# Substitutions in a nanobody against a Streptomyces acyl carrier protein

The target is an acyl carrier protein from Streptomyces.

Target sequence: MSTNLERVRKVLAGHCELPPQGIDAQTSLVALDLDSLTMMEIGFGLEREFRTSVDDDALSDVTTVGDLVRIVESCLSPG

Starting nanobody sequence: QVQLQESGGGLVQPGGSLRLSCAASGTITDDDGLGWYRQAPGKERELVAEIRRGDRTDYAESVEGRFTISRDNVKNTLYLQMNSLKPEDTAMYYCRDFYWGSWGQGTQVTVSS

The two are predicted to dock like this:
Amino acid sequence: MSTNLERVRKVLAGHCELPPQGIDAQTSLVALDLDSLTMMEIGFGLEREFRTSVDDDALSDVTTVGDLVRIVESCLSPG
Amino acid sequence: QVQLQESGGGLVQPGGSLRLSCAASGTITDDDGLGWYRQAPGKERELVAEIRRGDRTDYAESVEGRFTISRDNVKNTLYLQMNSLKPEDTAMYYCRDFYWGSWGQGTQVTVSS
């Protein structure tokens, strides 16, 4: 059974080099060297993984992997 | 992982049209995000068109109105229709899958001046 963090990590792995020690909710997105374009592309991948629409504007405010997980989880609430 | 293979590039006169194809080794569905990028010599690769969940599309300003992205989920193929081609559209064109992060090998488009 995969957690939402593990599902987000799977998508991140296609777009950046993940640290060998792994990532957690406190991992900084700046430390992963992700620019705004790459974050948008990750959002498109997350839409597939979670079968939900992700608002591009919501992604502009995230700073950690945990923030990203919370954005995705908020997209699932109505369902 | 998905494997992607582009085709349809070639040499064309200014004002001409080309249709690029990107065949995927796996199933494409309405949930998939896919895009077309291009890279001219000495320049960074740029996203020129994307299609995302629910068939929502967007385009770089430099190609909007001239290029159309689409996908065929029966054939598992992504398309880029390029009309009114200009010399500045000359580049290697790549498709990308946003879930796996996979890239194709590219297809060359050359618009003669």
């Amino acid at each position: 059974m995969s957690t939402n963090l593990e599902r987000v990590r799977k998508v991140l792995a296609g777009h950046c080099e993940l640290p060998p020690q792994g990532i957690d909710a406190q991992t900084s997105l700046v430390a992963l060297d992700l620019d705004s374009l790459t974050m948008m592309e990750i959002g498109f991948g997350l839409e597939r993984e979670f079968r939900t629409s992700v608002d591009d504007d919501a992604l502009s405010d995230v700073t950690t992997v945990g923030d990203l997980v919370r954005i995705v989880e908020s997209c699932l609430s109505p369902g | 992982q998905v494997q992607l293979q582009e085709s349809g590039g070639g040499l064309v006169q200014p004002g001409g049209s080309l249709r690029l194809s990107c065949a995927a080794s796996g199933t494409i569905t309405d949930d998939d995000g896919l895009g077309w990028y291009r890279q001219a010599p000495g320049k960074e690769r740029e996203l020129v068109a994307e299609i995302r969940r629910g068939d929502r599309t967007d385009y770089a300003e430099s190609v909007e109105g001239r290029f159309t992205i689409s996908r065929d989920n029966v054939k598992n193929t992504l398309y880029l229709q390029m009309n009114s081609l200009k010399p500045e559209d000359t580049a290697m064109y790549y498709c990308r899958d946003f879930y796996w992060g996979s890239w194709g090998q590219g297809t060359q488009v050359t618009v003669s001046s």

The site is mostly helical. Target Phe44 offers an aromatic surface among the charged Glu41, Glu47, Arg48 and Glu49. The site also takes in a helical stretch from Lys10 to His15, a loop from Arg51 to Val54, and Asp56. The nanobody engages it with all three CDR loops and with framework Tyr37.

Numbering runs sequentially along each chain and follows no antibody scheme. All structures, gains and losses described here are computational estimates, not measurements.

## 1. Position 32

Let's talk about aspartate 32 to asparagine, in CDR1. It is predicted to hurt binding badly relative to the starting design. Binder Asp32 forms a salt bridge with target Arg48, whereas the variant has no reliable docked position. Asparagine is similar in size but neutral, so the charge appears to matter. The starting design remains the current lead.

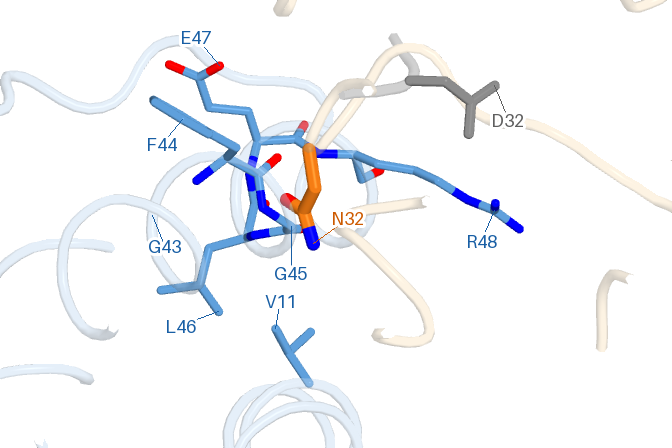
Aspartate 32 (gray) to asparagine (orange), overlaid on the earlier pose, with target residues including Phe44, Glu47 and Arg48 in blue. Each close-up shows one of several predicted models, with close polar atoms joined by dashes; the discussion ignores those that don't recur across predictions.

## 2. Positions 31 and 53

One would expect the variant with aspartate 31 to tyrosine and arginine 53 to histidine to bind far more weakly than the current lead. Binder Asp31 rests against target Arg48 and pairs with Arg51. In CDR2, Arg53 lies along target Glu47, Arg51 and Thr52, hydrogen bonding to Ser53 and the Arg51 backbone. The variant cannot be placed with confidence, and neither substitution can be singled out.

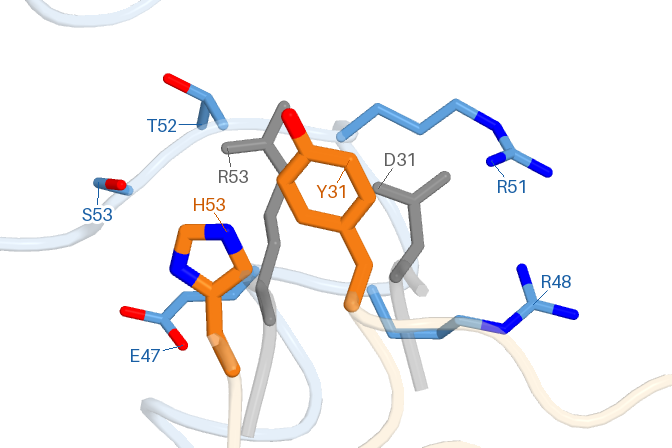
Aspartate 31 to tyrosine and arginine 53 to histidine, near target Glu47, Arg48 and Arg51 to Ser53.

## 3. Position 50

Computed glutamate 50 to proline against the current lead; the outcome is positive for binding. Both side chains meet target Phe44 from CDR2. A nonpolar proline ring plausibly suits that aromatic surface better than a carboxylate, which is costly to shield from water. This variant becomes the current lead.

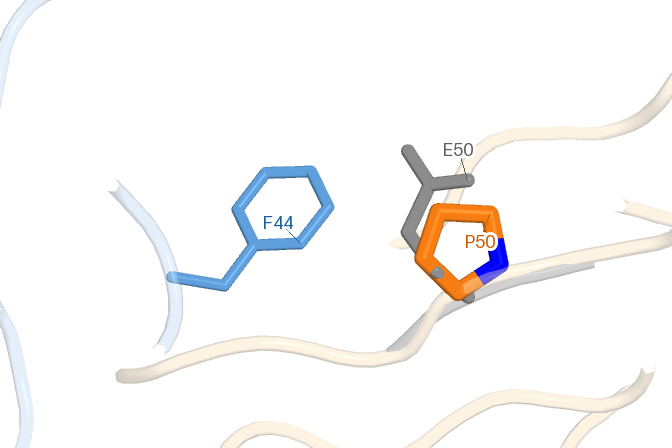
Glutamate 50 to proline, beside target Phe44.

## 4. Positions 53 and 101

With arginine 53 to lysine and glycine 101 to glutamine, predicted affinity comes out far behind the current lead. Binder Lys53 still lies along the target loop but loses the hydrogen bonds to Ser53 and the Arg51 backbone. In CDR3, Gln101 presses against target Gly14 and His15, where glycine only grazes Gly14, and binder Arg96 loses a hydrogen bond to the Gly14 backbone. Either substitution could be responsible.

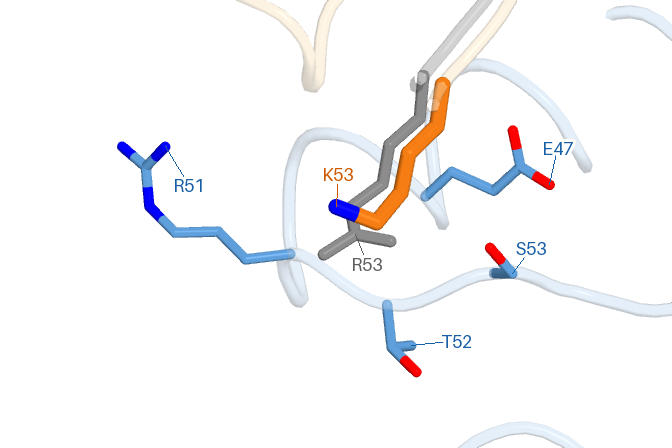
Arginine 53 to lysine, with target Glu47, Arg51, Thr52 and Ser53.

## 5. Positions 53 and 101

Scored arginine 53 to alanine with glycine 101 to alanine. Verdict: a large predicted loss. Binder Ala53 keeps no lasting contact, probably because it is too short to reach the target loop. Ala101 meets target Gly14 and His15, but binder Arg96 again loses its bond to Gly14, and binder Asp31 leaves target Arg48. Neither substitution is kept.

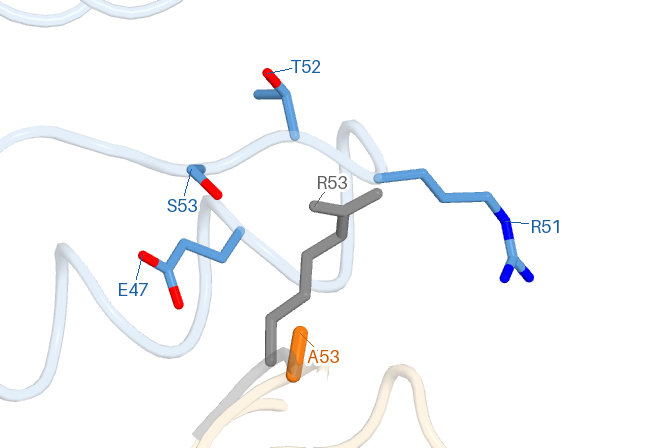
Arginine 53 to alanine, with target Glu47, Arg51, Thr52 and Ser53.

## 6. Position 50

Let's talk about proline 50 to alanine. It sharply reduces modelled binding relative to the current lead. Proline sits against target Phe44, while alanine hardly reaches it. Removing the original glutamate's charge therefore seems insufficient: the position probably also needs enough bulk to meet the ring, and proline's backbone rigidity may help. Pro50 stays.

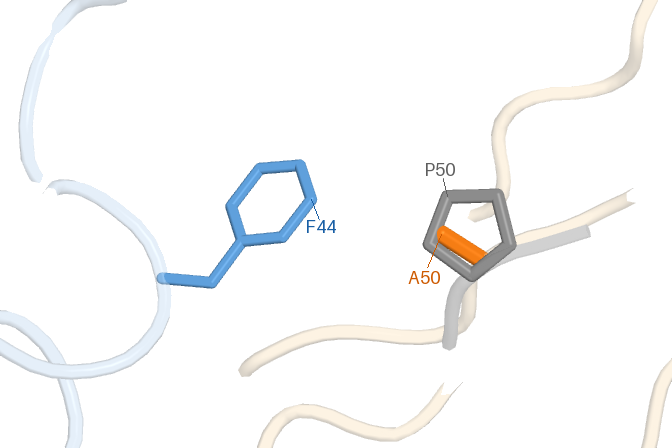
Proline 50 to alanine, beside target Phe44.

## 7. Position 99

One would expect the tyrosine 99 to alanine variant to bind much more weakly than the current lead. This CDR3 tyrosine hydrogen bonds to target Lys10 and Glu49 and nestles against Val11, Arg48 and Glu49. With alanine, no dependable complex emerges, suggesting that tyrosine anchors the binder between these helical stretches.

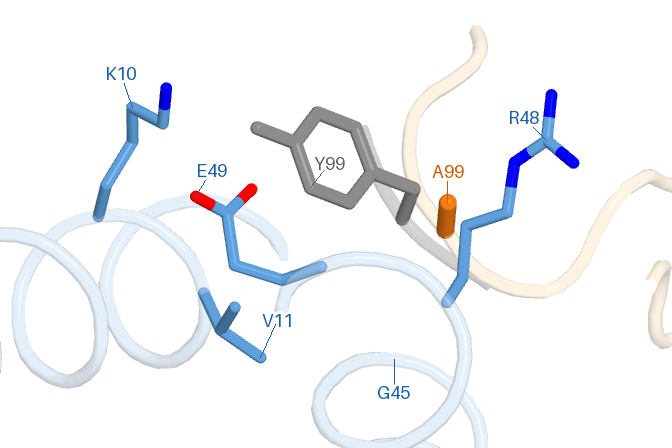
Tyrosine 99 to alanine, among target Lys10, Val11, Gly45, Arg48 and Glu49.

## 8. Position 101

Computed glycine 101 to arginine against the current lead; the outcome is strongly negative for binding. Arginine makes fuller contact with target Gly14, but binder Arg96 loses its hydrogen bond there. Binder Asp31 and Arg53 also part from target Arg48 and Glu47, respectively. Such scattered losses from one substitution suggest that a side chain here nudges the nanobody out of position. Gly101 stays.

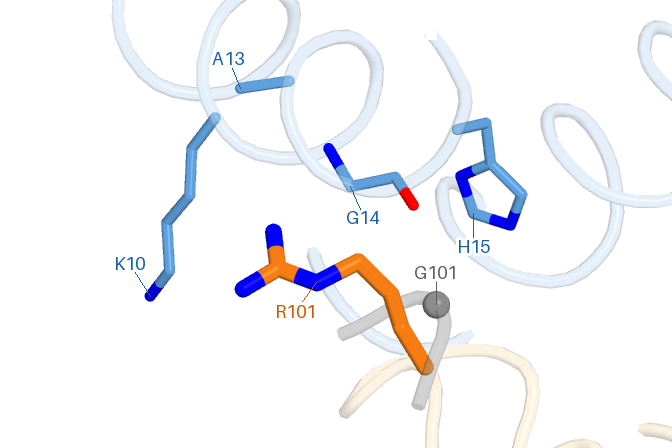
Glycine 101 to arginine, near target Lys10, Ala13, Gly14 and His15.

## 9. Position 99

The predicted affinity of the tyrosine 99 to phenylalanine variant comes out behind the current lead. The ring fits among target Lys10, Val11, Gly45, Arg48 and Glu49, but the hydrogen bonds to Lys10 and Glu49 disappear, as does that from binder Arg96 to target Gly14. The loss is smaller than with alanine, implying that ring and hydroxyl both contribute.

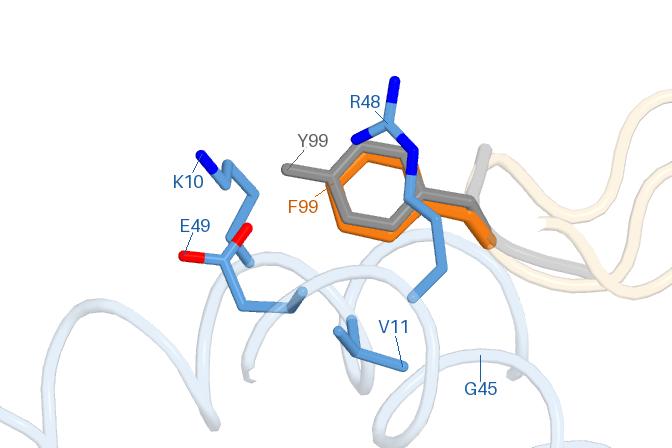
Tyrosine 99 to phenylalanine, among target Lys10, Val11, Gly45, Arg48 and Glu49.

## 10. Positions 53 and 56

Scored arginine 53 to leucine with arginine 56 to tyrosine. Verdict: a large predicted loss. In the current lead, binder Arg53 hydrogen bonds to the target loop and binder Arg56 forms a salt bridge with target Glu47. The variant's placement is uncertain. Stripping both CDR2 charges from beside Glu47 is a plausible cause, though their shares are unknown.

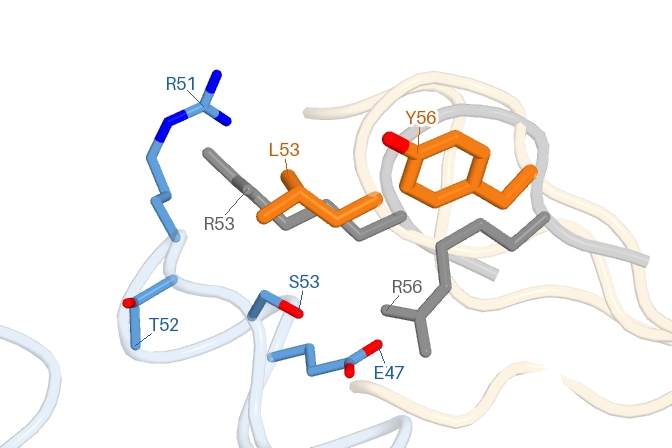
Arginine 53 to leucine and arginine 56 to tyrosine, near target Glu47 and Arg51 to Ser53.

## 11. Positions 31 and 98

Let's talk about aspartate 31 to glutamate with phenylalanine 98 to tyrosine. The pair is predicted to help binding. The longer acid at binder position 31 rests against target Arg51 instead of Arg48. In CDR3, Tyr98 keeps its backbone hydrogen bond to target His15 and its contacts with Glu41 and Phe44, and adds packing against His15 that the current lead lacks. Binder Tyr99 and Trp100 also settle against target Lys10.

Slightly larger side chains of similar chemistry may fill the interface better, but neither substitution can take the credit alone. Both join Pro50 in the current lead.

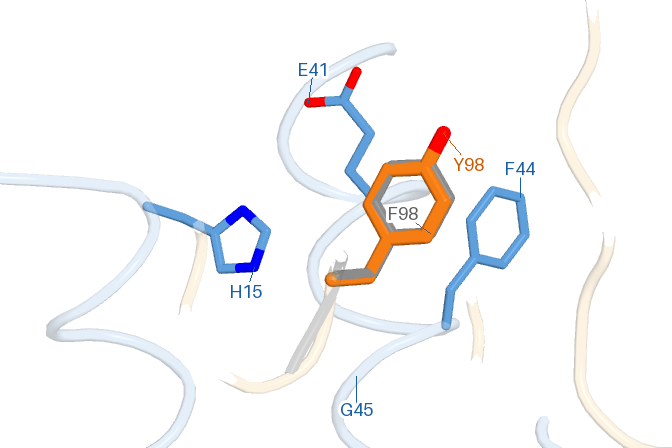
Phenylalanine 98 to tyrosine, with target His15, Glu41, Phe44 and Gly45.

## 12. Position 98

One would expect the tyrosine 98 to valine variant to bind far more weakly than the current lead. Tyrosine spans target His15, Glu41 and Phe44, and with valine no convincing arrangement is found. A short, branched side chain probably cannot cover the surface that a broad ring does.

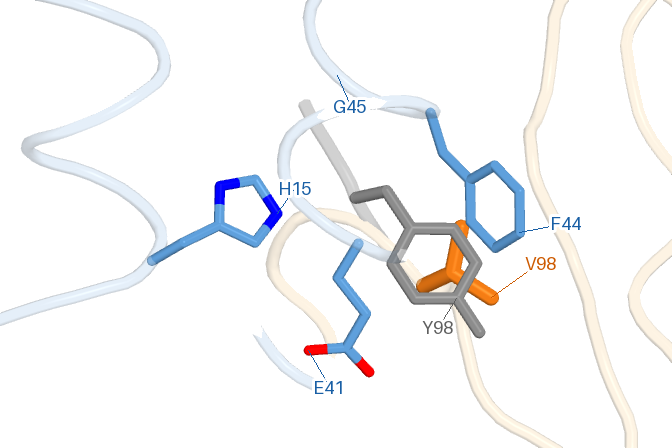
Tyrosine 98 to valine, with target His15, Glu41, Phe44 and Gly45.

## 13. Positions 96 and 100

Computed arginine 96 to threonine with tryptophan 100 to methionine against the current lead; the outcome is strongly negative for binding. Binder Arg96 forms a salt bridge with target Glu41, and binder Trp100 leans on target Lys10. The variant does not dock reliably. Losing the charge, the ring or both could undermine CDR3.

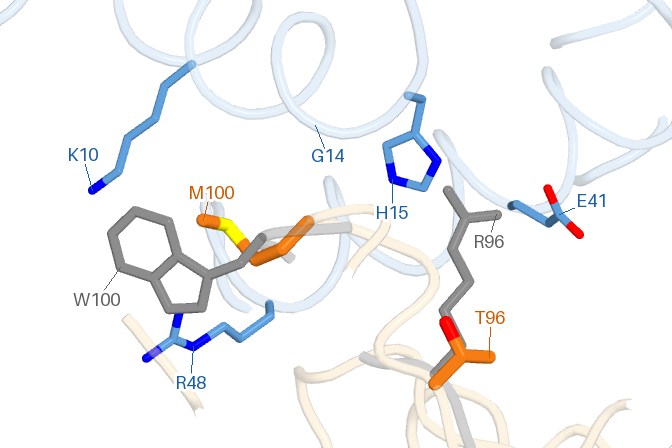
Arginine 96 to threonine and tryptophan 100 to methionine, overlaid on the earlier pose, near target Lys10, Gly14, His15 and Glu41.

## 14. Positions 96 and 98

With arginine 96 to asparagine and tyrosine 98 to histidine, modelled affinity comes out far behind the current lead. The complex is too uncertain to show new contacts. Asparagine cannot replace the salt bridge to target Glu41, and histidine's smaller, more polar ring may cover target His15 and Phe44 less well. These effects cannot be separated here.

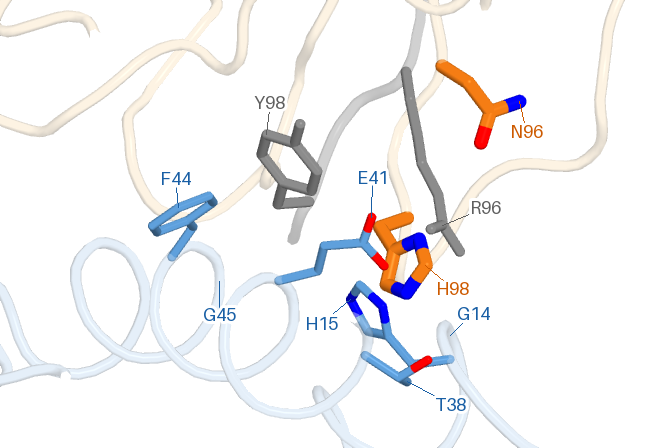
Arginine 96 to asparagine and tyrosine 98 to histidine, overlaid on the earlier pose, near target His15, Glu41 and Phe44.

## 15. Position 96

Scored arginine 96 to isoleucine. Verdict: a large predicted loss. The salt bridge to target Glu41 dwindles to a glancing contact. Binder Tyr37, Arg45 and Leu47 now meet target Leu37, but binder Arg53 loses its hydrogen bond to target Ser53, and binder Tyr98 and Tyr99 lose packing against target His15 and Lys10, respectively. This variant isolates Arg96 and suggests that it helps orient the whole interface, so Arg96 stays.

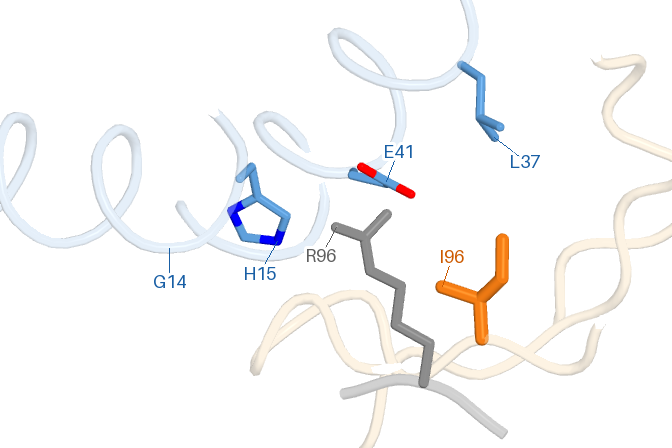
Arginine 96 to isoleucine, with target Gly14, His15, Leu37 and Glu41.

## 16. Positions 56 and 98

Let's talk about arginine 56 to histidine with tyrosine 98 to phenylalanine. The pair hurts predicted binding relative to the current lead. Binder His56 gives up the salt bridge to target Glu47 and finds no stable partner. Binder Phe98 keeps the backbone hydrogen bond to target His15 but no longer packs against it, and binder Trp100 leaves target Lys10. Both substitutions may contribute.

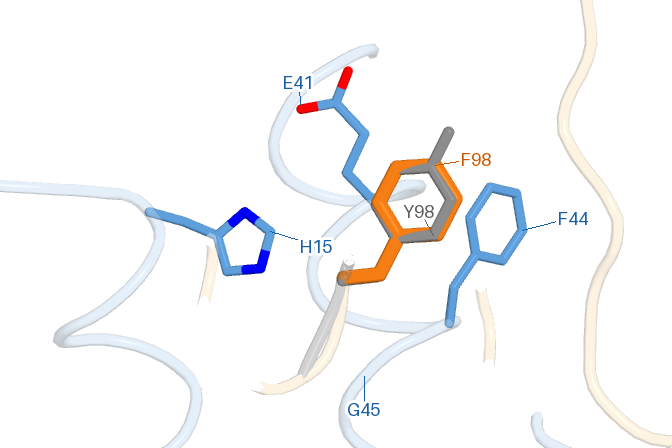
Tyrosine 98 to phenylalanine, with target His15, Glu41, Phe44 and Gly45.

## 17. Positions 52 and 101

One would expect the variant with arginine 52 to tyrosine and glycine 101 to histidine to bind much more weakly than the current lead. From CDR2, Arg52 lies against target Phe44, forms salt bridges with Glu47 and Asp56, and hydrogen bonds to the Val54 backbone. The variant has no trustworthy pose. Tyrosine cannot supply those salt bridges, but histidine may also crowd target Gly14 and His15, which glycine only brushes.

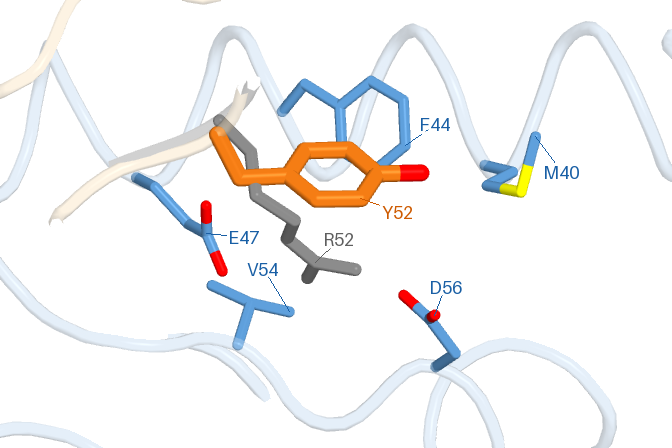
Arginine 52 to tyrosine, overlaid on the earlier pose, near target Phe44, Glu47, Val54 and Asp56.

## 18. Positions 56 and 99

Computed arginine 56 to histidine with tyrosine 99 to tryptophan against the current lead; the outcome is strongly negative for binding. No clear binding mode emerges. A mostly neutral histidine is a poor partner for target Glu47, while tryptophan is bulkier than tyrosine and has no hydroxyl for target Lys10 and Glu49. The milder loss with His56 in variant 16 points toward tryptophan as a contributor, without isolating it.

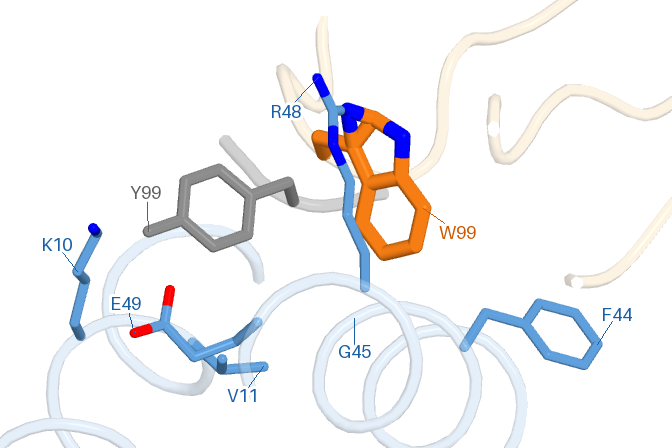
Tyrosine 99 to tryptophan, among target Lys10, Val11, Phe44, Arg48 and Glu49.

## 19. Position 99

The predicted affinity of the tyrosine 99 to glutamine variant comes out far behind the current lead. Glutamine still hydrogen bonds to target Glu49 and touches Arg48, but lets go of Lys10 and Val11. Binder Arg52 also loses its bond to the target Val54 backbone, and binder Tyr98 its packing against target His15. A polar tip without the ring appears insufficient.

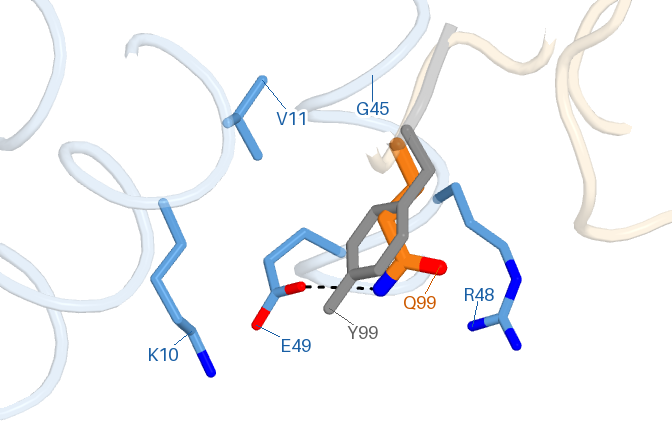
Tyrosine 99 to glutamine, among target Lys10, Val11, Gly45, Arg48 and Glu49.

## The resulting design and what the target wants

The best design is variant 11, carrying aspartate 31 to glutamate, glutamate 50 to proline and phenylalanine 98 to tyrosine. It is predicted to bind far better than the starting nanobody, and its interface is modelled with confidence.

Final sequence: QVQLQESGGGLVQPGGSLRLSCAASGTITDEDGLGWYRQAPGKERELVAPIRRGDRTDYAESVEGRFTISRDNVKNTLYLQMNSLKPEDTAMYYCRDYYWGSWGQGTQVTVSS

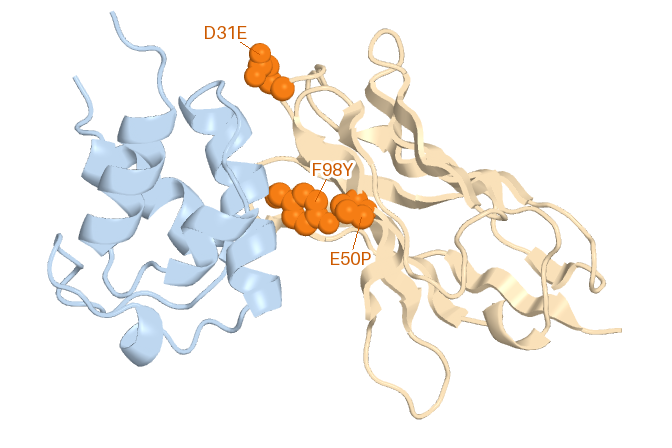
The whole final complex, with the target in pale blue, the binder in pale orange and the substituted Glu31, Pro50 and Tyr98 side chains as orange spheres.

The predictions favor a binder that packs rings against the target's helices and answers the surrounding charges. At binder position 50, they prefer proline against target Phe44 to either glutamate or alanine. Position 98 suits a broad aromatic ring, with tyrosine favored in combination with Glu31. Position 99 calls for tyrosine, whose ring lies against target Val11 and Arg48 and whose hydroxyl can reach Lys10 and Glu49.

Among the charges, single substitutions support binder Asp32 opposite target Arg48 and binder Arg96 opposite target Glu41. The predictions also favor keeping binder Arg52, Arg53 and Arg56, which together engage target Glu47, Asp56 and the intervening loop, although each is changed only alongside another position. They argue against neutralizing these charges, removing the rings at positions 98 and 99, or adding bulk at binder Gly101, where closer local contact comes with losses elsewhere in the interface.